A tyrosine at the end of a helix, with a glycine and a proline turning the chain just beyond it, is the landmark of this site on a ComEA family DNA-binding protein from Cellvibrionales. The binder is a helical minibinder of 94 residues. All the structures and binding outcomes that follow are computed, and none has been measured.

Target sequence: MGLMVMCFGALPMTSFAETPVNINLATAESLAEALEGVGLAKATRIIEYREAYGPFEQIEELASVQGIGQATIDKNRDVIRLQ

Starting binder sequence: SAEERFSPAERRIYRRAMEIIERIRELYRGRGGSFAEILEGWREVRRELEGLSLDELRRLVEALEAVAEESEGQDKAMILLLIKIAKRVIRAAA

The predicted pose of the binder on its target:
Amino acid sequence: MGLMVMCFGALPMTSFAETPVNINLATAESLAEALEGVGLAKATRIIEYREAYGPFEQIEELASVQGIGQATIDKNRDVIRLQ
Amino acid sequence: SAEERFSPAERRIYRRAMEIIERIRELYRGRGGSFAEILEGWREVRRELEGLSLDELRRLVEALEAVAEESEGQDKAMILLLIKIAKRVIRAAA
Repeated sequence: MGLMVMCFGALPMTSFAETPVNINLATAESLAEALEGVGLAKATRIIEYREAYGPFEQIEELASVQGIGQATIDKNRDVIRLQ
Repeated sequence: SAEERFSPAERRIYRRAMEIIERIRELYRGRGGSFAEILEGWREVRRELEGLSLDELRRLVEALEAVAEESEGQDKAMILLLIKIAKRVIRAAA
């Protein structure tokens, strides 16, 4: 007795295990939750940056935020969105 | 190098921009990191840029974009922010 194996083409929808975040729109709380190595204090500085200088146009601008370095940017590159 | 492509006038403006960035870099390095002090430093940068003509500002942006392509890390980030501020000054004056 063979069981019929149903080949169902549903892929897991786990591609967002690390939730993407729009750094130009997100709240400080959302930034702190989504960005590894970014707590609420650093997230608040991100908000203050975009209020002072306008929206981020490139991810590399994040290194102008005090306490955010290249290592933090690199580990979060895949979840950071500008739009 | 990006500087070899500059006219004498562009080189003077580029050198002024690099002096500004070095002053800001010292704020990040030597102060224990008050965010308010860094913001004030960038406000002073904006005031200096507002003293330039539109032609000088546009040439400065072109020079800085070339330098940013050759830069990385925090140096690149500071150059990109300077470009953003310069472009906002251009838009405000146009």

The landmark is target Y53, and binder L39, W42, L81, K84, I85 and R88 gather around it. Binder helix 4 also runs past target E61, A63 and S64, while helix 2 and the loop before it meet target R45, E48 and Q66. Each step makes replacements in the template, meaning the best design so far, and is compared with it.

We begin with L81Q, in binder helix 4, and its predicted effect on binding is strongly unfavorable. The leucine lies against target Y49 and Y53, whereas the glutamine variant has no reliable placement on the target. A polar amide is probably a poor substitute for hydrocarbon beside these two rings.

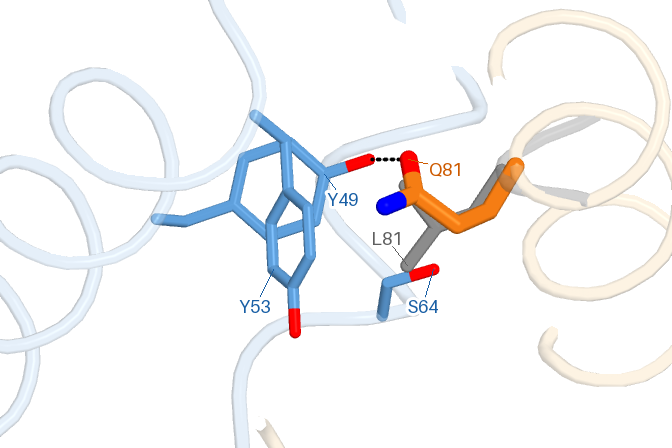
L81Q near target Y49, Y53 and S64, with the old side chain gray, the new one orange and the target's residues blue. Only one of the repeated predictions is pictured each time, with dashes for its possible hydrogen bonds; the text follows the consensus of the predictions, so the two can differ.

With G33Y, M78L and I85E in place, the target is predicted to be engaged less well than by the template. Binder G33, in the loop, hydrogen-bonds through its backbone to target Q66, M78 grazes target S64, and I85 rests on target Y53. The variant's position is uncertain. Putting a charge against the tyrosine may be costly, but the three effects cannot be separated.

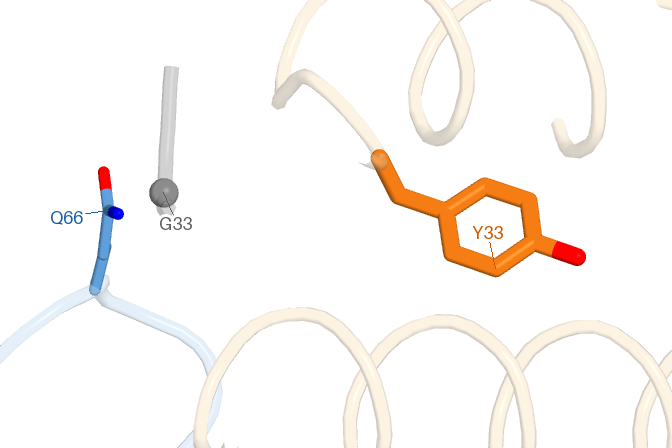
G33Y beside target Q66, with the variant laid onto the earlier design's pose.

The K84H variant gives a large loss of predicted affinity. This helix 4 lysine lies along target Y53 and E57, hydrogen-bonds to the backbone of target G54 and P55, and forms a salt bridge with target E61. Histidine is shorter and mostly neutral, so it likely cannot do all these jobs, and no dependable complex emerges.

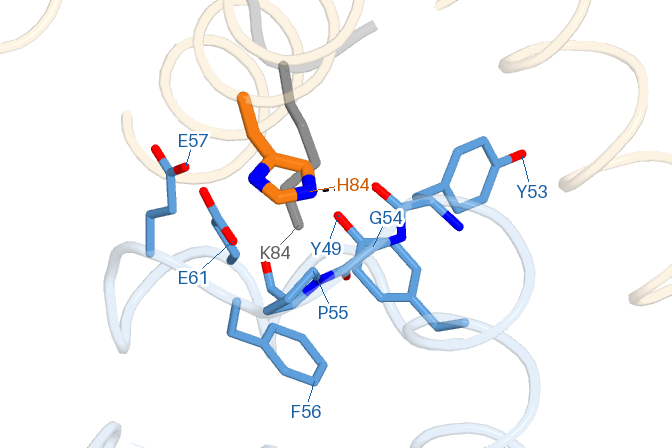
K84H among target Y49, Y53, P55, E57, E61 and their neighbors.

Upon I38M, L81A and R88E, the modelled complex forms far less readily. In the template, binder I38 touches target Q66, L81 meets both target tyrosines, and R88 leans on target Y53. The variant cannot be placed with confidence. Alanine would leave a gap beside the rings, though either other replacement may contribute.

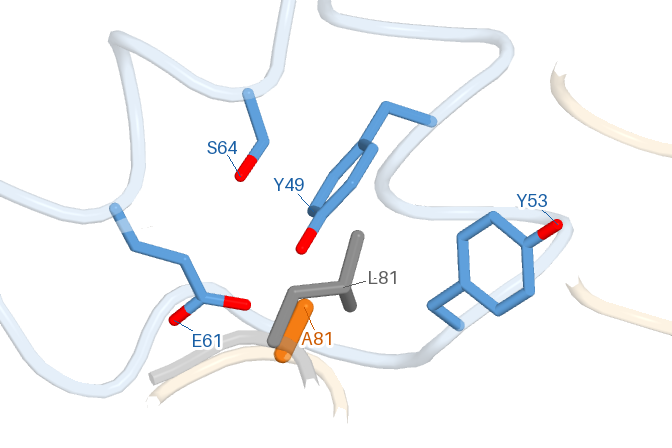
L81A with target Y49, Y53, E61 and S64.

Next come A77H and K84Y, whose joint effect on predicted binding is very unfavorable. Binder A77 sits snugly against target E61, A63 and S64, with a backbone hydrogen bond to S64. A ring may not fit there, and tyrosine at 84 gives up the lysine's charge. With no trustworthy pose, both explanations remain inferences.

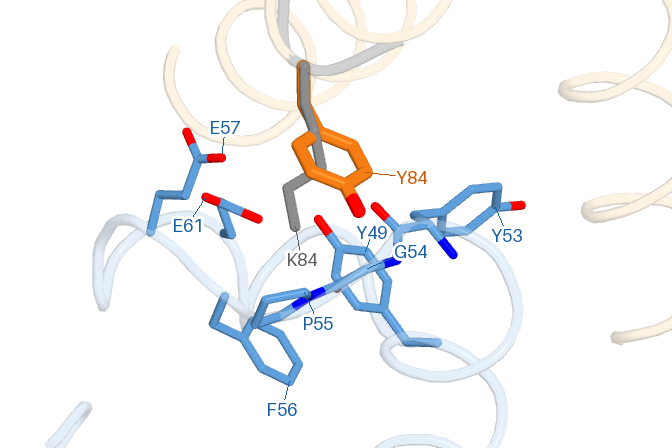
K84Y near target Y53, P55 and E61, with the variant laid onto the earlier design's pose.

With F35Y, L81A and K84E together, modelled engagement is much poorer than the template's. Binder F35, on helix 2, lies over target R45 and E48, and tyrosine adds a hydroxyl to it. The other replacements shrink the side chain beside target Y49 and Y53 and set an acid opposite target E61. Either could explain why the variant finds no clear position.

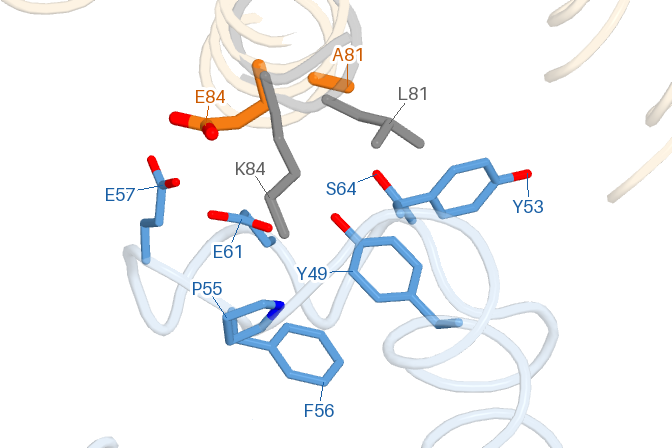
K84E and L81A near target Y49, Y53 and E61, with the variant laid onto the earlier design's pose.

L81E alone brings a steep drop in predicted affinity, again without a reliable pose. Glutamate would put a charge where leucine covers the target's tyrosines. Taken with the glutamine and alanine variants, this suggests that binder position 81 needs both bulk and nonpolar character. The starting design is still the template.

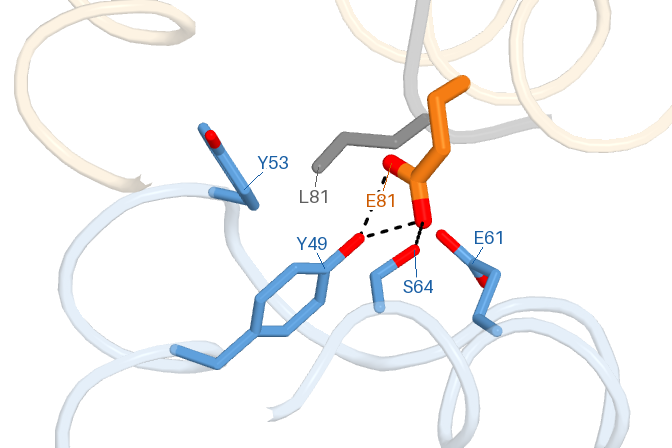
L81E with target Y49, Y53, E61 and S64.

Upon F35N, the complex is predicted to form more readily. Asparagine keeps the contact with target R45 and the backbone hydrogen bond to target Q66, and it hydrogen-bonds to target E48, which phenylalanine only pressed against. A small polar group seems to suit this charged patch better than a hydrophobic ring. F35N joins the template.

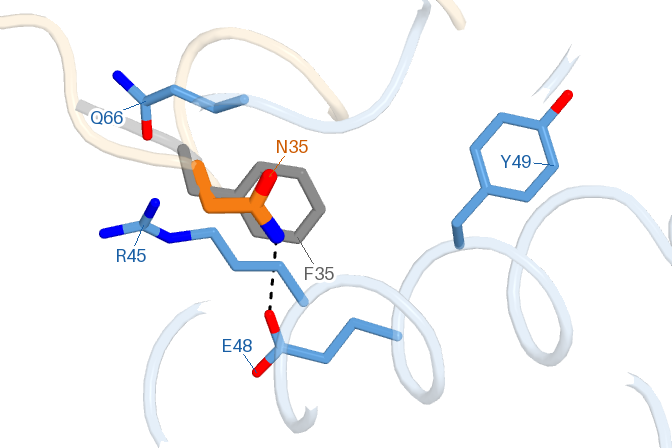
F35N with target R45, E48, Y49 and Q66.

For M78H, in helix 4, the computed effect on binding is favorable. Methionine hardly reaches target S64, but histidine settles against it and hydrogen-bonds through both side chain and backbone. Binder Q74 also comes to rest on target A63. Giving the serine a polar partner plausibly helps, and M78H is carried forward.

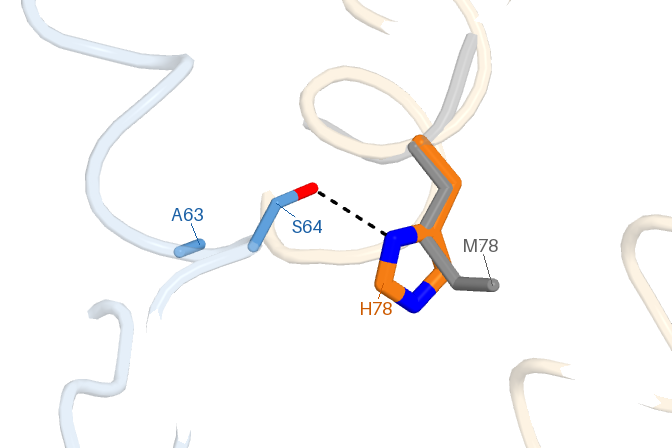
M78H beside target A63 and S64.

With K84Y on its own, the target is engaged far less well in the prediction, and the pose is unresolved. This isolates one of the pair tried earlier. Losing the lysine's salt bridge and backbone hydrogen bonds, or crowding their site with a ring, appears to be enough without any change at binder A77.

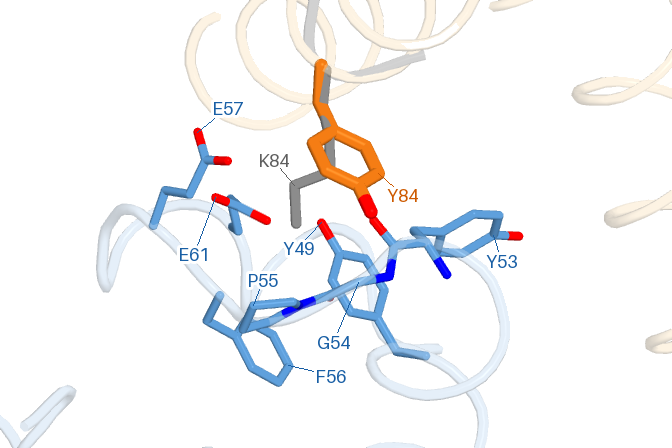
K84Y near target Y53, P55 and E61, shown with the variant laid onto the earlier design's pose.

The variant carrying L39M and A66V shows a large gain in predicted affinity. On helix 2, binder residue 39 shifts its contact from target Y53 to target E48. Binder residue 66, on helix 3, has no lasting contact as either alanine or valine. Meanwhile, binder H78 loses its hydrogen bonds to target S64, and binder Q74 stops resting on target A63. These contacts do not explain the gain, and neither replacement can be credited alone. Both enter the template.

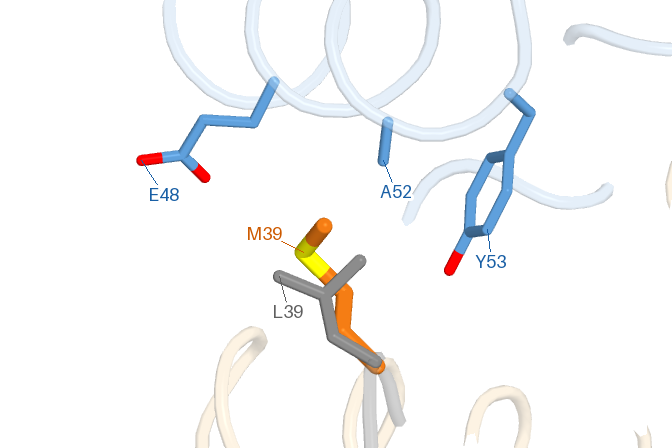
L39M with target E48, A52 and Y53.

Upon G33Y, G73S and R88Y, the modelled complex forms less readily. Binder Y33 makes a backbone hydrogen bond to target Q66, which glycine only brushes in this template, and loop residue S73 meets target Q70. Binder Q74 and H78 also recover their contact with target A63 and hydrogen bond to target S64, respectively. However, Y88 gives up the arginine's hold on target Y53. That loss, or the removal of two flexible loop glycines, may outweigh the additions.

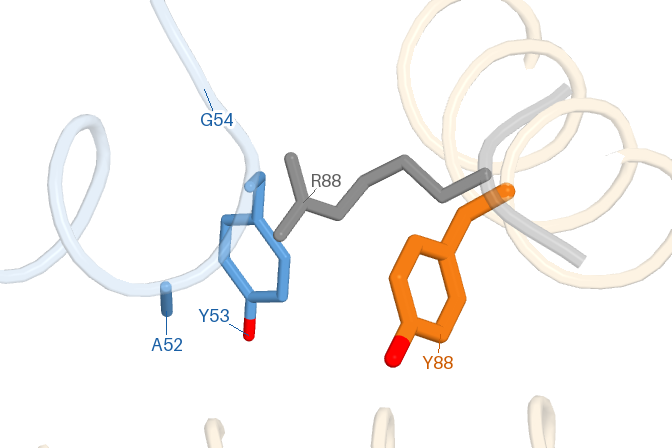
R88Y near target A52, Y53 and G54.

Taken together, N35V, Q74H and K84E have a strongly unfavorable predicted effect and leave no credible pose. Valine cannot make the side-chain hydrogen bond of binder N35 to target E48, and histidine may disturb the one from binder Q74 to the backbone of target A63. Glutamate at 84 would repel target E61, a likely cause although not an isolated one.

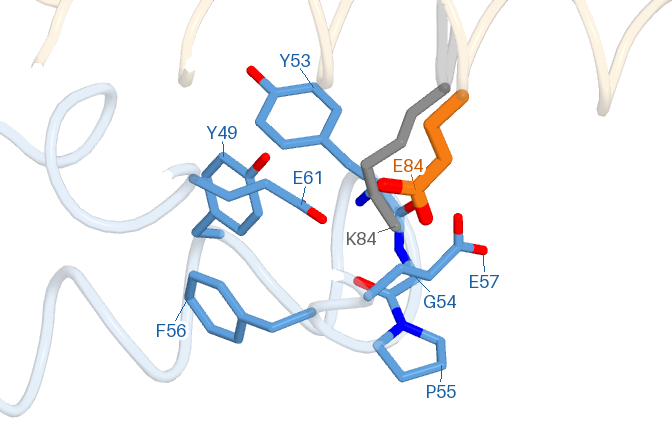
K84E near target Y53, E57 and E61, with the variant laid onto the earlier design's pose.

With L80D in helix 4, predicted engagement falls far below the template's. Leucine spans target Q58, E60 and E61, showing that a nonpolar residue can lie along the stems of polar side chains. Aspartate is shorter and brings a negative charge to two glutamates, which probably explains why the variant has no settled position.

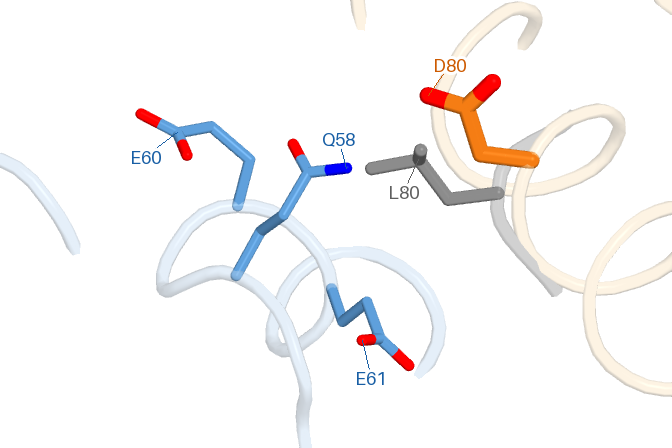
L80D with target Q58, E60 and E61.

The I38V variant loses predicted affinity. Isoleucine on helix 2 rests against target Q66, while valine, one carbon smaller, only skims it. Binder G33 regains its backbone hydrogen bond to Q66, but this apparently does not make up for the looser fit.

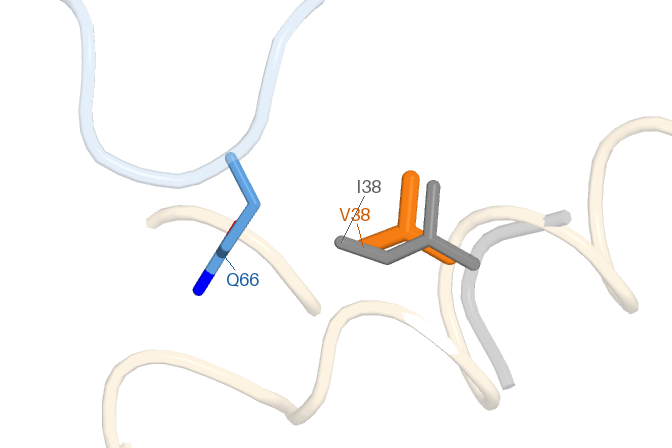
I38V beside target Q66.

Upon A77S, the complex is expected to form much less readily. The serine adds hydrogen bonds to target S64 and to the target backbone at E60, E61, A63 and S64, and binder K84 gains contact with target E57. Yet binder K76, L80 and R88 lose their packing on target E60, E61 and Y53, respectively. The hydroxyl may shift helix 4 in a spot sized for a methyl group. New hydrogen bonds need not pay for lost packing.

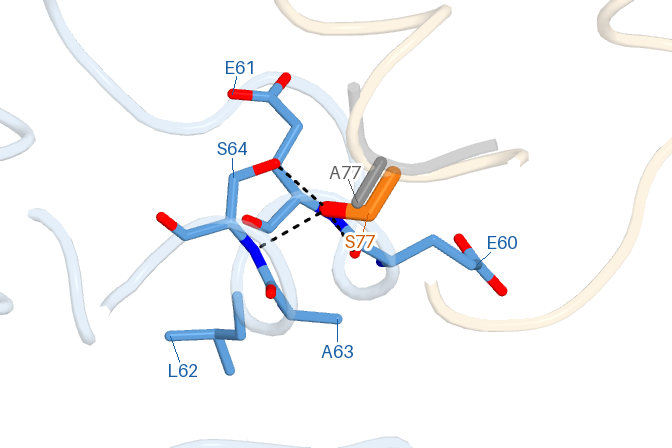
A77S with target E60, E61, L62, A63 and S64.

For Y28I, in helix 1, the modelled effect on binding is markedly unfavorable. Tyrosine covers target S64, V65 and Q66 and hydrogen-bonds to the S64 backbone, whereas isoleucine keeps no stable contact. Binder M39 also leaves target E48, although binder G33 bonds to target Q66. The ring's reach seems necessary to cover this stretch.

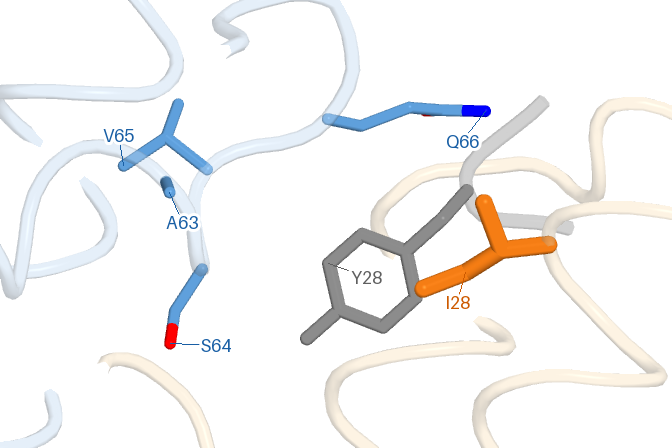
Y28I near target A63, S64, V65 and Q66.

With E26P, G30D and A93K in place, the target is predicted to be engaged better than by the template. Binder residues 26 and 93 stay clear of the target before and after. In the loop, G30 only grazes target Q66, while D30 forms a salt bridge with target R45. Binder G33 gains its backbone bond to Q66, as binder Y28 loses its bond to the target S64 backbone and binder M39 leaves target E48. The salt bridge is a plausible but untested source of the gain, and all three replacements are kept.

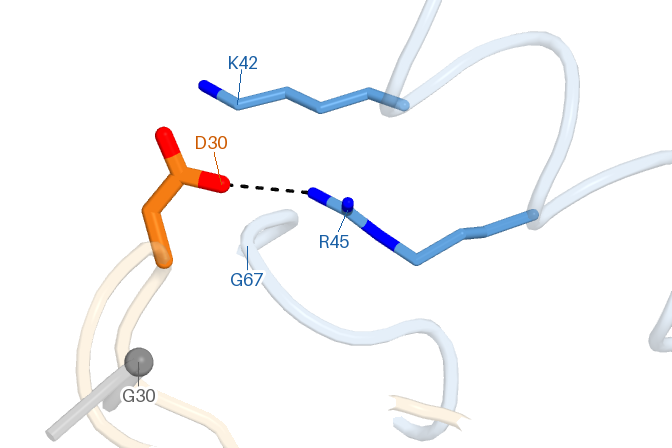
G30D with target K42, R45 and G67, with the old binder laid onto the new pose.

The combination of N35E, K84R and R88Q gives a large loss of predicted affinity. Binder E35 forms a salt bridge with target R45 but drops the hydrogen bonds to target E48 and Q66, and binder G33 loses its bond to Q66 too. Binder R84 bridges to target E57 as well as E61 and bonds to the backbone from Y53 to P55, but it no longer lies on Y53, which binder Q88 scarcely reaches. Uncovering that ring and placing an acid near target E48 may cost more than the new salt bridges return.

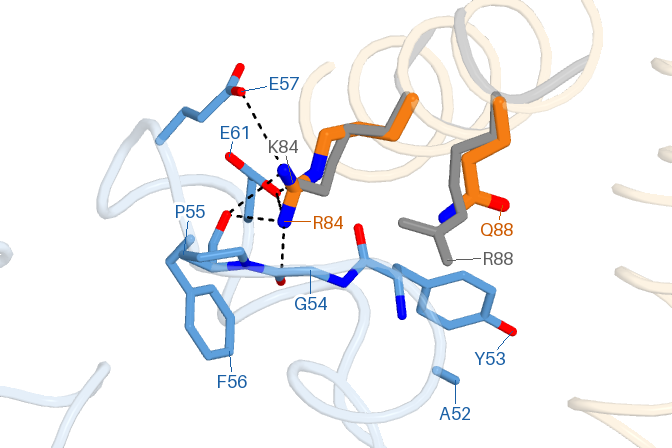
K84R and R88Q near target Y53, P55, E57 and E61.

The best design overall carries E26P, G30D, F35N, L39M, A66V, M78H and A93K. Its predicted binding is far better than that of the starting design, and its interface is modelled with confidence.

Final binder sequence: SAEERFSPAERRIYRRAMEIIERIRPLYRDRGGSNAEIMEGWREVRRELEGLSLDELRRLVEALEVVAEESEGQDKAHILLLIKIAKRVIRAKA

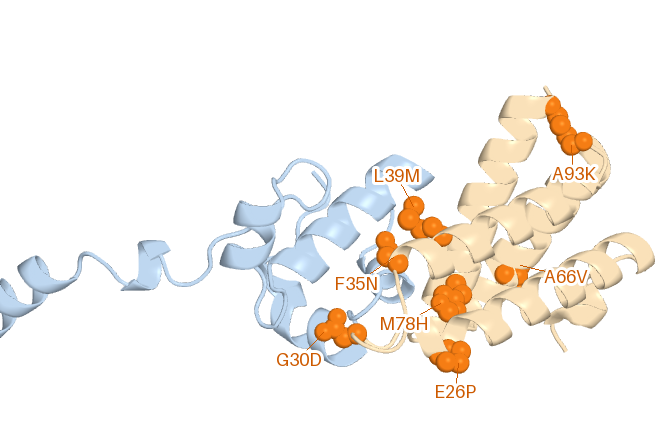
The whole final complex, with the target pale blue, the binder pale orange and the side chains that differ from the start as orange spheres.

The predictions favor a binder whose helix 4 covers target Y49 and Y53 and follows the acidic stretch beside them. That means a bulky nonpolar leucine at binder 81, another at 80, and a small alanine at 77. At 84 they favor lysine, which combines packing on target Y53, backbone hydrogen bonds and a salt bridge to target E61. Binder I85 and R88 complete the cover of Y53, though neither was replaced alone.

Elsewhere the predictions favor tyrosine at binder 28 and isoleucine at 38 for the target's S64 to Q66 stretch, histidine at 78 beside target S64, and asparagine at 35 for target R45 and E48. Aspartate at 30 and methionine at 39 belong to favored combinations. The models disfavor polar replacements at 77 and 81, acids facing target E60 and E61, rings at 84, shorter side chains at 28 and 38, and extra polar contacts that come at the expense of close packing.